# Minibinder variants against an actinomycete diphosphokinase

The target is 2-amino-4-hydroxy-6-hydroxymethyldihydropteridine diphosphokinase, a folate-pathway enzyme from Actinomycetes. The site spans several strands, their neighboring loops and a helical stretch near the N-terminus.

Target sequence: MTNVPNPNVVDADTLTGDLRPLRRTAFALGSNLGDRLEFLQAAVDTLTDSSEIVAVAVSPVYESEPVDAPSDSPKFLNAVLVVDTTLSPRSLMERAQSTESAYGRTRDVPNGPRTLDIDVLAVGDVTADDEDLRVPHPRLAERAFVLIPWADVDPEFRIPGLGRVLDLSSAVDATGVRRLEESLEFPA

Starting binder, 65 residues: QFELRDLYEAVVAVVRELREAGVKLTQADALEILREILQFFRENGGYSPGSPEARALRARLAAAR

Computed backbone of the complex, before any changes:
């Protein structure tokens, strides 16, 4: 057998033979300042506002304790957005950064709090490890606030070099991560 | 609820059927077919290829091309 099925990528011979492949891509969304749910919703809407991106799933919203922060630090809201896209990993990183910048101006101070954090978790089966482009995200295996919502919507996704989201989420310490009743709306 | 693997299997099956029927598909067609099948899954809770609803969807996708 010369081809092993890849659940992260639509079959290029069938769908993308003479076209760019469709790659399953996951974004981690986080906010710990301001109207946190509104910022997460803005991220979903802005990230998916492209003819080359199809929104596939939006996870439940979780609240998490900030890691490595003083005990009185604001809690995060977290969610995962799953899309299918023909955009390159670099274009997806740039899109994430541009979206963060659009909503990061609650206070304009150096090293100030961020209203919106967006990480590109994985792009299909792509691996890249440059200083300014790392996919899969280097610390995702340690992050319950990413793995738990991701497993809610795409448990069978195989992270290159790490295995299934479901398996990683089952192994991670979920202390301080709590599912909320509030939810995000699936983009139009 | 539906699994994303089932979505991809449906998309691949539809694209294959259209290409075998001689339809030329663009990148935009592939993305729109995915979008339409995803909406079908969300509205119907899944995709049964032999159902009247799925057959109507495939006919509509073919006619639009």
């Amino acid at each position: 057998m010369t081809n092993v099925p890849n659940p992260n990528v639509v079959d290029a011979d069938t769908l993308t033979g003479d076209l760019r492949p469709l790659r399953r891509t996951a974004f981690a969304l986080g906010s710990n300042l301001g109207d946190r749910l509104e910022f997460l919703q803005a991220a979903v809407d802005t990230l998916t506002d492209s003819s080359e991106i199809v929104a596939v799933a939006v996870s439940p919203v979780y609240e998490s304790e900030p890691v490595d922060a003083p005990s009185d630090s604001p809690k995060f809201l977290n969610a995962v957005l799953v899309v299918d896209t023909t955009l390159s990993p670099r274009s997806l990183m740039e899109r994430a950064q541009s979206t963060e910048s659009a909503y990061g101006r609650t206070r304009d101070v150096p090293n100030g709090p961020r209203t919106l954090d967006i990480d590109v978790l994985a792009v299909g089966d792509v691996t890249a490890d440059d200083e300014d482009l790392r996919v899969p995200h280097p610390r995702l295996a340690e992050r319950a606030f990413v793995l738990i919502p991701w497993a809610d919507v795409d448990p069978e996704f195989r992270i290159p070099g790490l295995g299934r989201v479901l398996d990683l989420s089952s192994a991670v310490d979920a202390t301080g991560v709590r599912r909320l009743e509030e939810s995000l709306e699936f983009p139009a | 609820q539906f699994e994303l693997r089932d979505l991809y299997e449906a998309v691949v099956a539809v694209v294959r059927e259209l290409r075998e029927a001689g339809v030329k598909l663009t990148q935009a067609d592939a993305l729109e077919i995915l979008r339409e099948i995803l909406q079908f899954f969300r509205e119907n809770g899944g995709y049964s290829p032999g159902s009247p609803e799925a057959r109507a969807l495939r006919a509509r996708l073919a006619a639009a091309r």

The binder's first helix lies along the target's Val10, Thr14, Leu15, Arg24 and Val56, while its second reaches Leu19, Val54 and Phe186. All structures and outcomes here are computed, not measured. Each variant is built on the working design, the best so far, and compared with it.

## 1. Leu38Val

My guess, from the prediction, is that Leu38Val greatly strengthens binding. In helix 2, leucine only grazes the target's Val54, Ala55, Val56 and Phe186, whereas valine rests against Phe186. The binder's Leu7 also gains contact with target Val56, and its Tyr8 with target Val9. The shorter side chain may let both helices seat better. Val38 joins the working design.

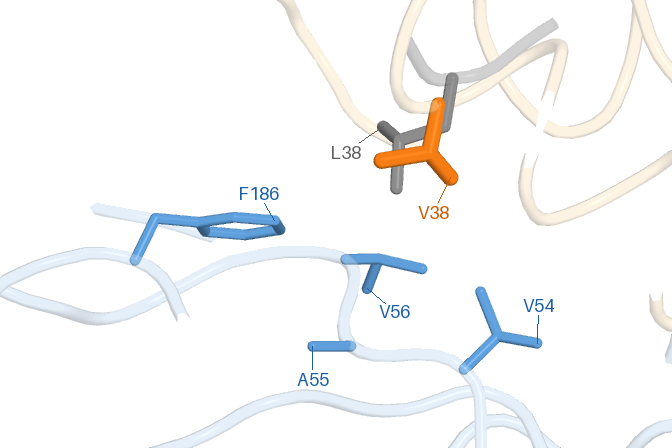
Leu38Val, with the old side chain gray, the new one orange, and target Val54, Ala55, Val56 and Phe186 blue. Each close-up shows one of several predicted models, with close polar atoms joined by dashes; some don't hold up in repeat predictions, and the text doesn't count them.

## 2. Val12Leu, Arg19Leu, Thr26Trp, Leu34Trp

These changes yield a binder predicted to grip far less firmly than the working design. No reliable placement emerges. Leucine cannot reproduce Arg19's hydrogen bonds to the backbone of target Asp13 and Thr14, and tryptophan may crowd Leu34's space against target Val54 and Asp84. No change can be blamed individually, and all are dropped.

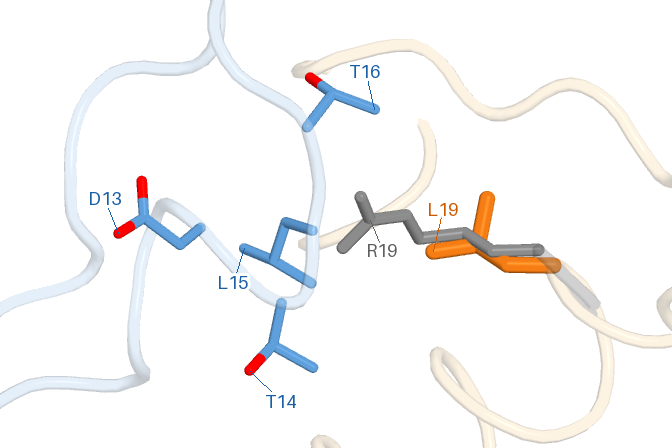
Arg19Leu, overlaid on the earlier pose, beside target Asp13, Thr14, Leu15 and Thr16.

## 3. Leu4Pro, Val11Leu, Val12Tyr

With these three helix 1 changes applied, predicted binding is enhanced. Pro4 keeps leucine's contacts with target Val56 and Asp154, adds Val153, and hydrogen-bonds through its backbone to Arg24. Leu11 reaches target Leu15, where valine merely skimmed Val10. Tyr12 extends beyond target Thr14 to Val4 and Val10.

Broader nonpolar coverage plausibly outweighs the contacts that the binder's Leu31 loses with target Leu22 and Glu52. All three changes carry forward and share the credit.

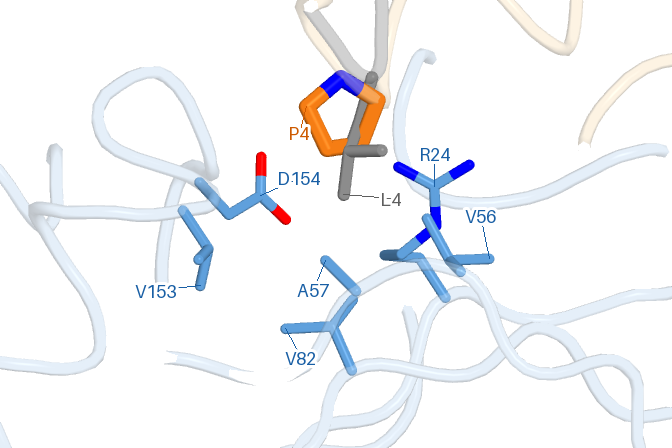
Leu4Pro among target Arg24, Val56, Val153 and Asp154.

## 4. Phe41Met

When Phe41Met is modeled, the complex is essentially unaffected. Neither side chain at this helix 2 position makes lasting contact with the target. The binder's Tyr8 loses its contact with target Asn8 and its hydrogen bond to the Arg24 backbone, at no evident cost. Phe41 stays.

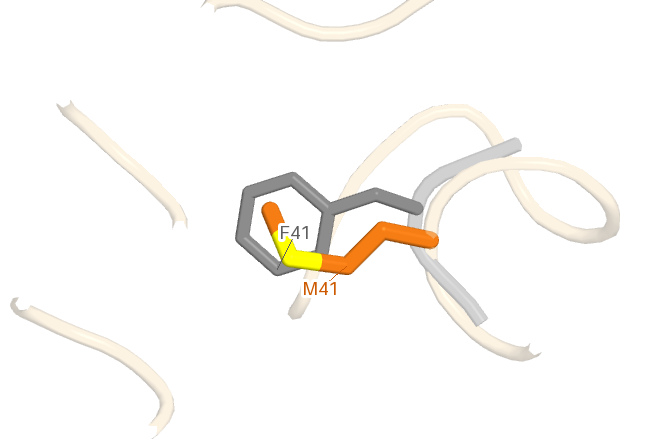
Phe41Met, with no target residue near enough to draw.

## 5. Arg5Ser

I expect Arg5Ser to leave binding about unchanged. In helix 1, arginine touches target Met1 and forms a salt bridge with Glu156; serine only brushes Arg24. The binder's Phe2 gains contact with target Val56. Either this compensates, or the salt bridge contributes little. The working design keeps Arg5.

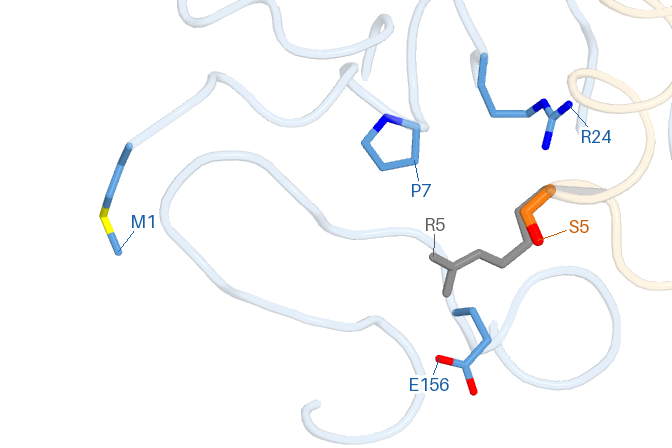
Arg5Ser near target Met1, Arg24 and Glu156.

## 6. Leu7His

Leu7His yields a binder expected to hold the target less firmly. Leucine sits against target Val56, while the more polar histidine makes only glancing contact with it and Arg24. The binder also loses Arg5's salt bridge and Tyr8's packing against target Arg24. The valine surface seems to prefer an aliphatic partner, and Leu7 remains.

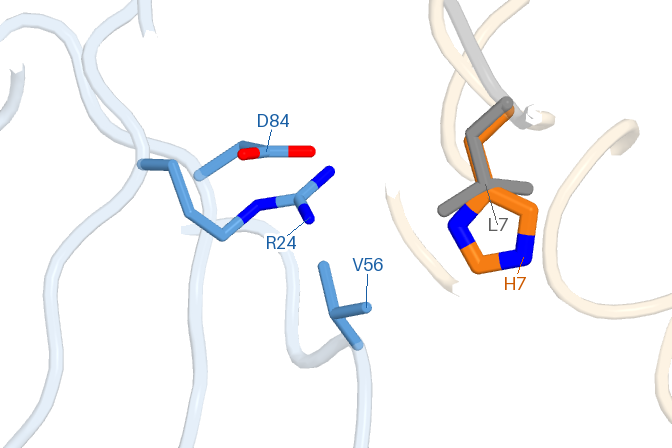
Leu7His beside target Arg24, Val56 and Asp84.

## 7. Glu3Ser, Arg5Pro, Tyr8Met, Tyr12Val

With this set applied, modeled binding is reduced. Met8 still touches target Val10, Arg24 and Asp84, but lacks tyrosine's hydrogen bonds to Asp84 and the Arg24 backbone, and its reach to Pro7, Asn8 and Val9. Val12 gives up target Val4, Pro5 loses the salt bridge, and position 3 had little contact to lose. I suspect Tyr8Met most, although it is not isolated. None is kept.

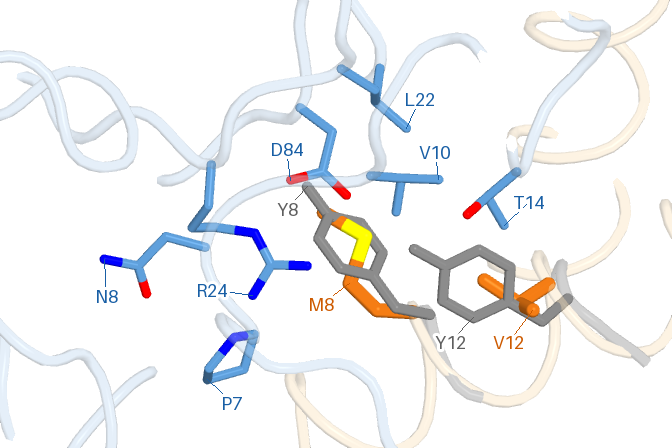
Tyr8Met and Tyr12Val with target Pro7, Asn8, Val10, Thr14, Arg24 and Asp84.

## 8. Arg5Lys, Arg19Phe, Leu25Tyr, Arg42Lys

When these changes are modeled, the complex is severely destabilized. The binder finds no dependable position. Phenylalanine cannot supply Arg19's hydrogen bonds to the target backbone, and Tyr25 adds bulk to a loop near target Thr16. The lysines preserve charge but may alter contacts with target Glu156 and Phe186. As in variant 2, losing Arg19 is a plausible but unproven cause. The set is discarded.

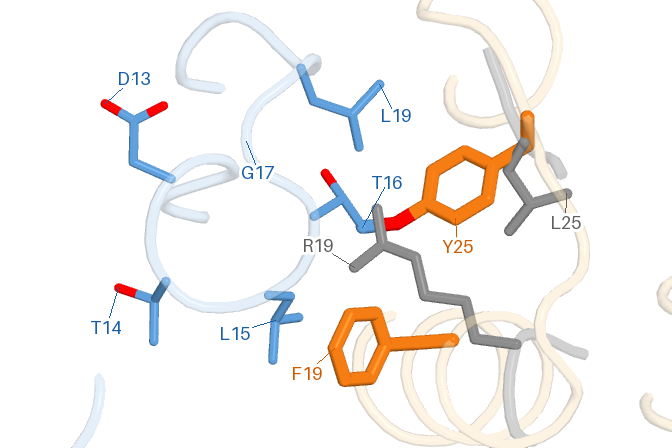
Arg19Phe and Leu25Tyr near target Asp13, Thr14, Leu15, Thr16 and Leu19.

## 9. Phe2Ala, Leu7Lys, Leu11Ile, Ala30Ser

My prediction is that this combination sharply weakens binding. No trustworthy arrangement appears, so only the old contacts offer clues. Lys7 puts a charge where leucine met target Val56, and the β-branched Ile11 may fit target Leu15 poorly. The binder's Phe2 and Ala30 had only marginal contacts. The working design stands.

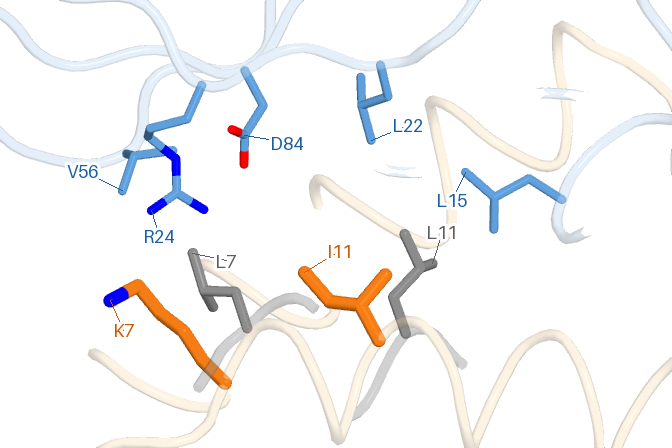
Leu7Lys and Leu11Ile, superposed on the earlier pose, with target Leu15, Leu22, Arg24 and Val56.

## 10. Leu11Arg

Leu11Arg yields a binder with a much weaker predicted grip. Leucine meets target Leu15, whereas arginine lies against Leu22 instead. The binder's Tyr8 loses target Asn8 and Val9, and Arg5 loses its salt bridge. A long, charged side chain probably suits this leucine-lined patch poorly and disturbs helix 1. Leu11 is retained.

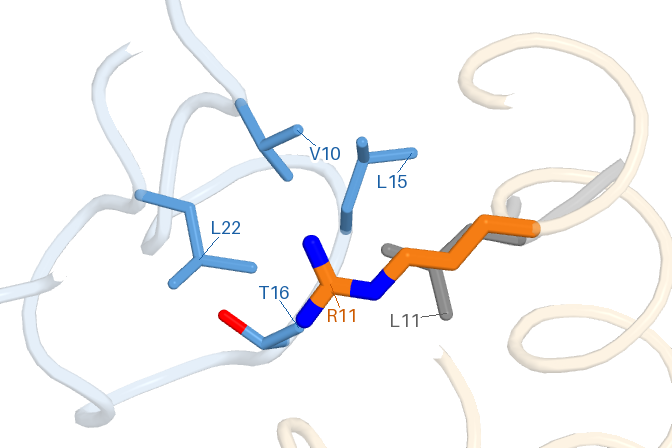
Leu11Arg among target Val10, Leu15, Thr16 and Leu22.

## 11. Pro4Phe

With Pro4Phe applied, binding is presumably reduced, going by the model. Phenylalanine touches target Arg24, Val56 and Asp154, but lacks proline's Val153 contact and backbone hydrogen bond to Arg24. The binder's Tyr8 gains a hydrogen bond to that arginine but loses target Asn8, while Arg5 leaves Glu156. The larger ring may displace the start of the helix. Pro4 stays.

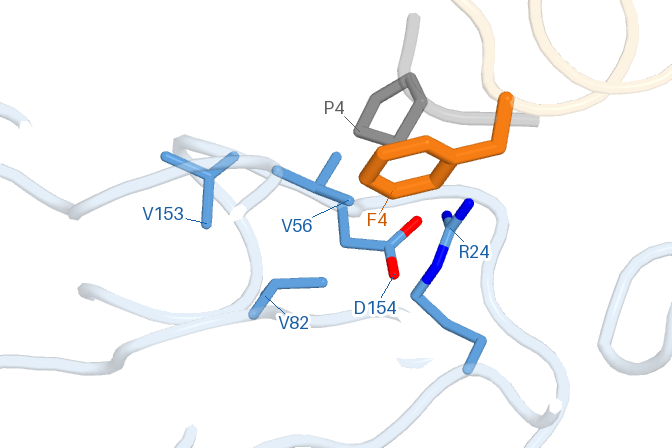
Pro4Phe against target Arg24, Val56, Val153 and Asp154.

## 12. Pro4Trp

When Pro4Trp is modeled, the complex is strongly destabilized. Tryptophan contacts target Val56 and Ala57 and hydrogen-bonds to the Val153 backbone, but gives up Arg24 and Asp154. The binder's Arg5 and Tyr8 again lose target Glu156 and Asn8, respectively. A new hydrogen bond apparently cannot offset the poorer fit, and the change is dropped.

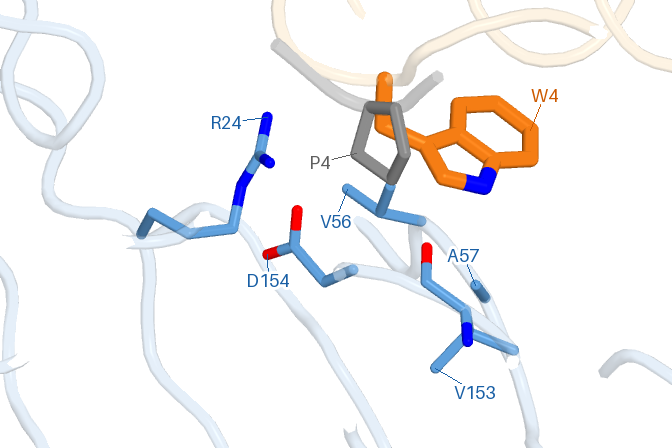
Pro4Trp beside target Arg24, Val56, Ala57, Val153 and Asp154.

## 13. Pro4Ser

My expectation is that Pro4Ser weakens binding. Serine only skims target Pro7 and Arg24, giving up the backbone hydrogen bond and the contacts with Val56, Val153 and Asp154. The binder's Arg5 and Tyr8 also lose contacts. Small size alone is therefore insufficient: proline probably combines a compact nonpolar surface with a rigid helix start. It remains in place.

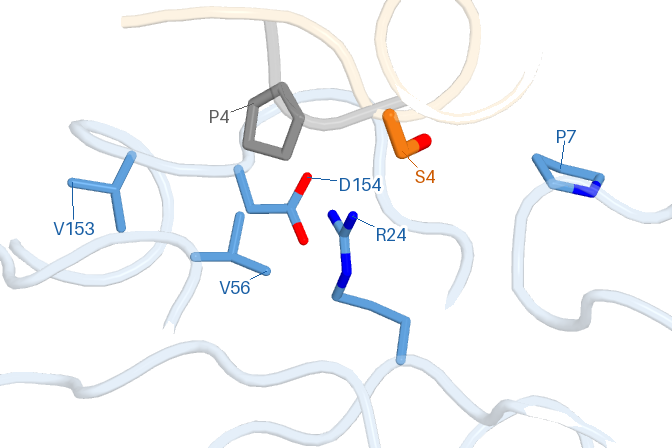
Pro4Ser near target Pro7, Arg24, Val56, Val153 and Asp154.

## 14. Arg5Ser, Gln39Glu, Phe41Met, Ala62Arg

These changes yield a binder predicted to grip more firmly. Ser5 again gives up the salt bridge to target Glu156, and the binder's Phe2 again meets target Val56. Positions 39 and 41 in helix 2, and 62 in helix 3, have no persistent target contact before or after. Arg5Ser and Phe41Met were each neutral alone, and the contacts do not explain the gain. All four enter the working design.

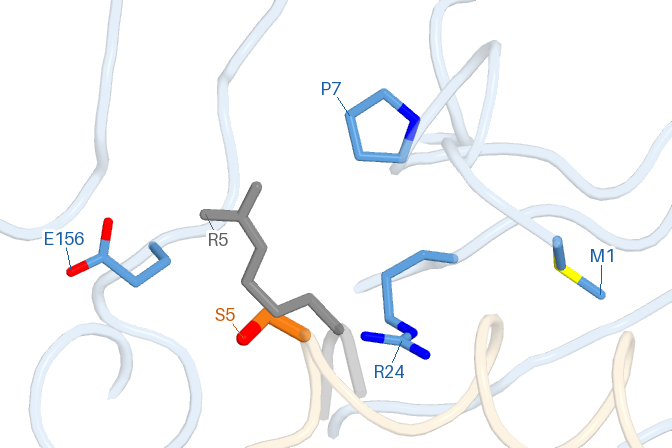
Arg5Ser with target Met1, Pro7, Arg24 and Glu156.

## 15. Glu3Asp, Tyr12Ile, Arg16Ala, Ile37Val

With these changes applied, computed binding is enhanced. Ile12 keeps tyrosine's contact with target Thr14 but loses Val4 and Val10, while the binder's Ser5 settles against target Glu156. Positions 3, 16 and 37 make no sustained target contact in either form. The contacts leave the gain largely unexplained, but suggest that position 12 need not be aromatic. All four carry forward.

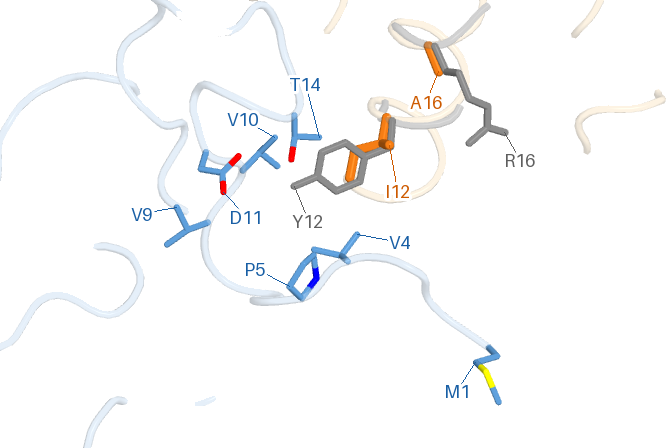
Tyr12Ile and Arg16Ala near target Val4, Val10 and Thr14.

## What this target wants

Variant 15 is the best design overall, with a confidently modeled interface and predicted binding far better than the start.

Final binder: QFDPSDLYEALIAVVAELREAGVKLTQADALEILREVVEFMRENGGYSPGSPEARALRARLRAAR

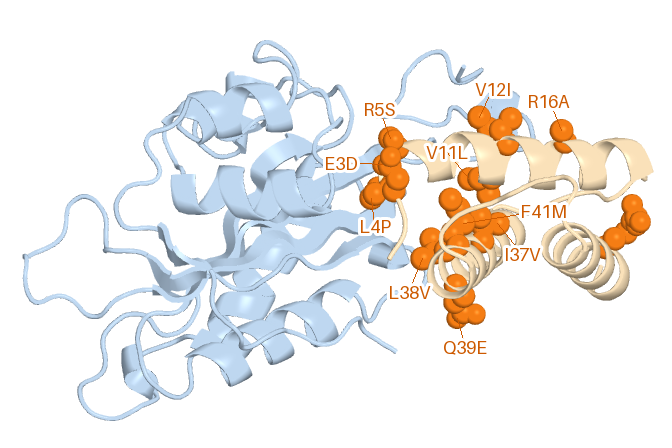
The final complex, with the target pale blue, the binder pale orange, and side chains that differ from the start as orange spheres.

In helix 1, the predictions favor proline at position 4, against target Val56, Val153 and Asp154, and leucines at 7 and 11, against target Val56 and Leu15. Single changes support all three. Position 5 accepts serine, and position 12 accepts isoleucine against target Thr14.

The modeled polar anchors are the binder's Tyr8, bonded to target Asp84 and the Arg24 backbone, and its Arg19, bonded to the backbone of target residues 13 to 15. Both look worth preserving, though neither was changed alone.

In helix 2, the predictions strongly favor valine over leucine at 38, perhaps indirectly, since it makes no firm target contact in the final model. The binder's Leu34 covers target Leu22, Val54 and Asp84, its Arg35 bonds to the target's Ile53 backbone, and its Arg42 rests on target Phe186.

The predictions argue against large aromatics or serine at position 4, histidine at 7 and arginine at 11. More tentatively, they disfavor nonpolar replacements for Tyr8 or Arg19.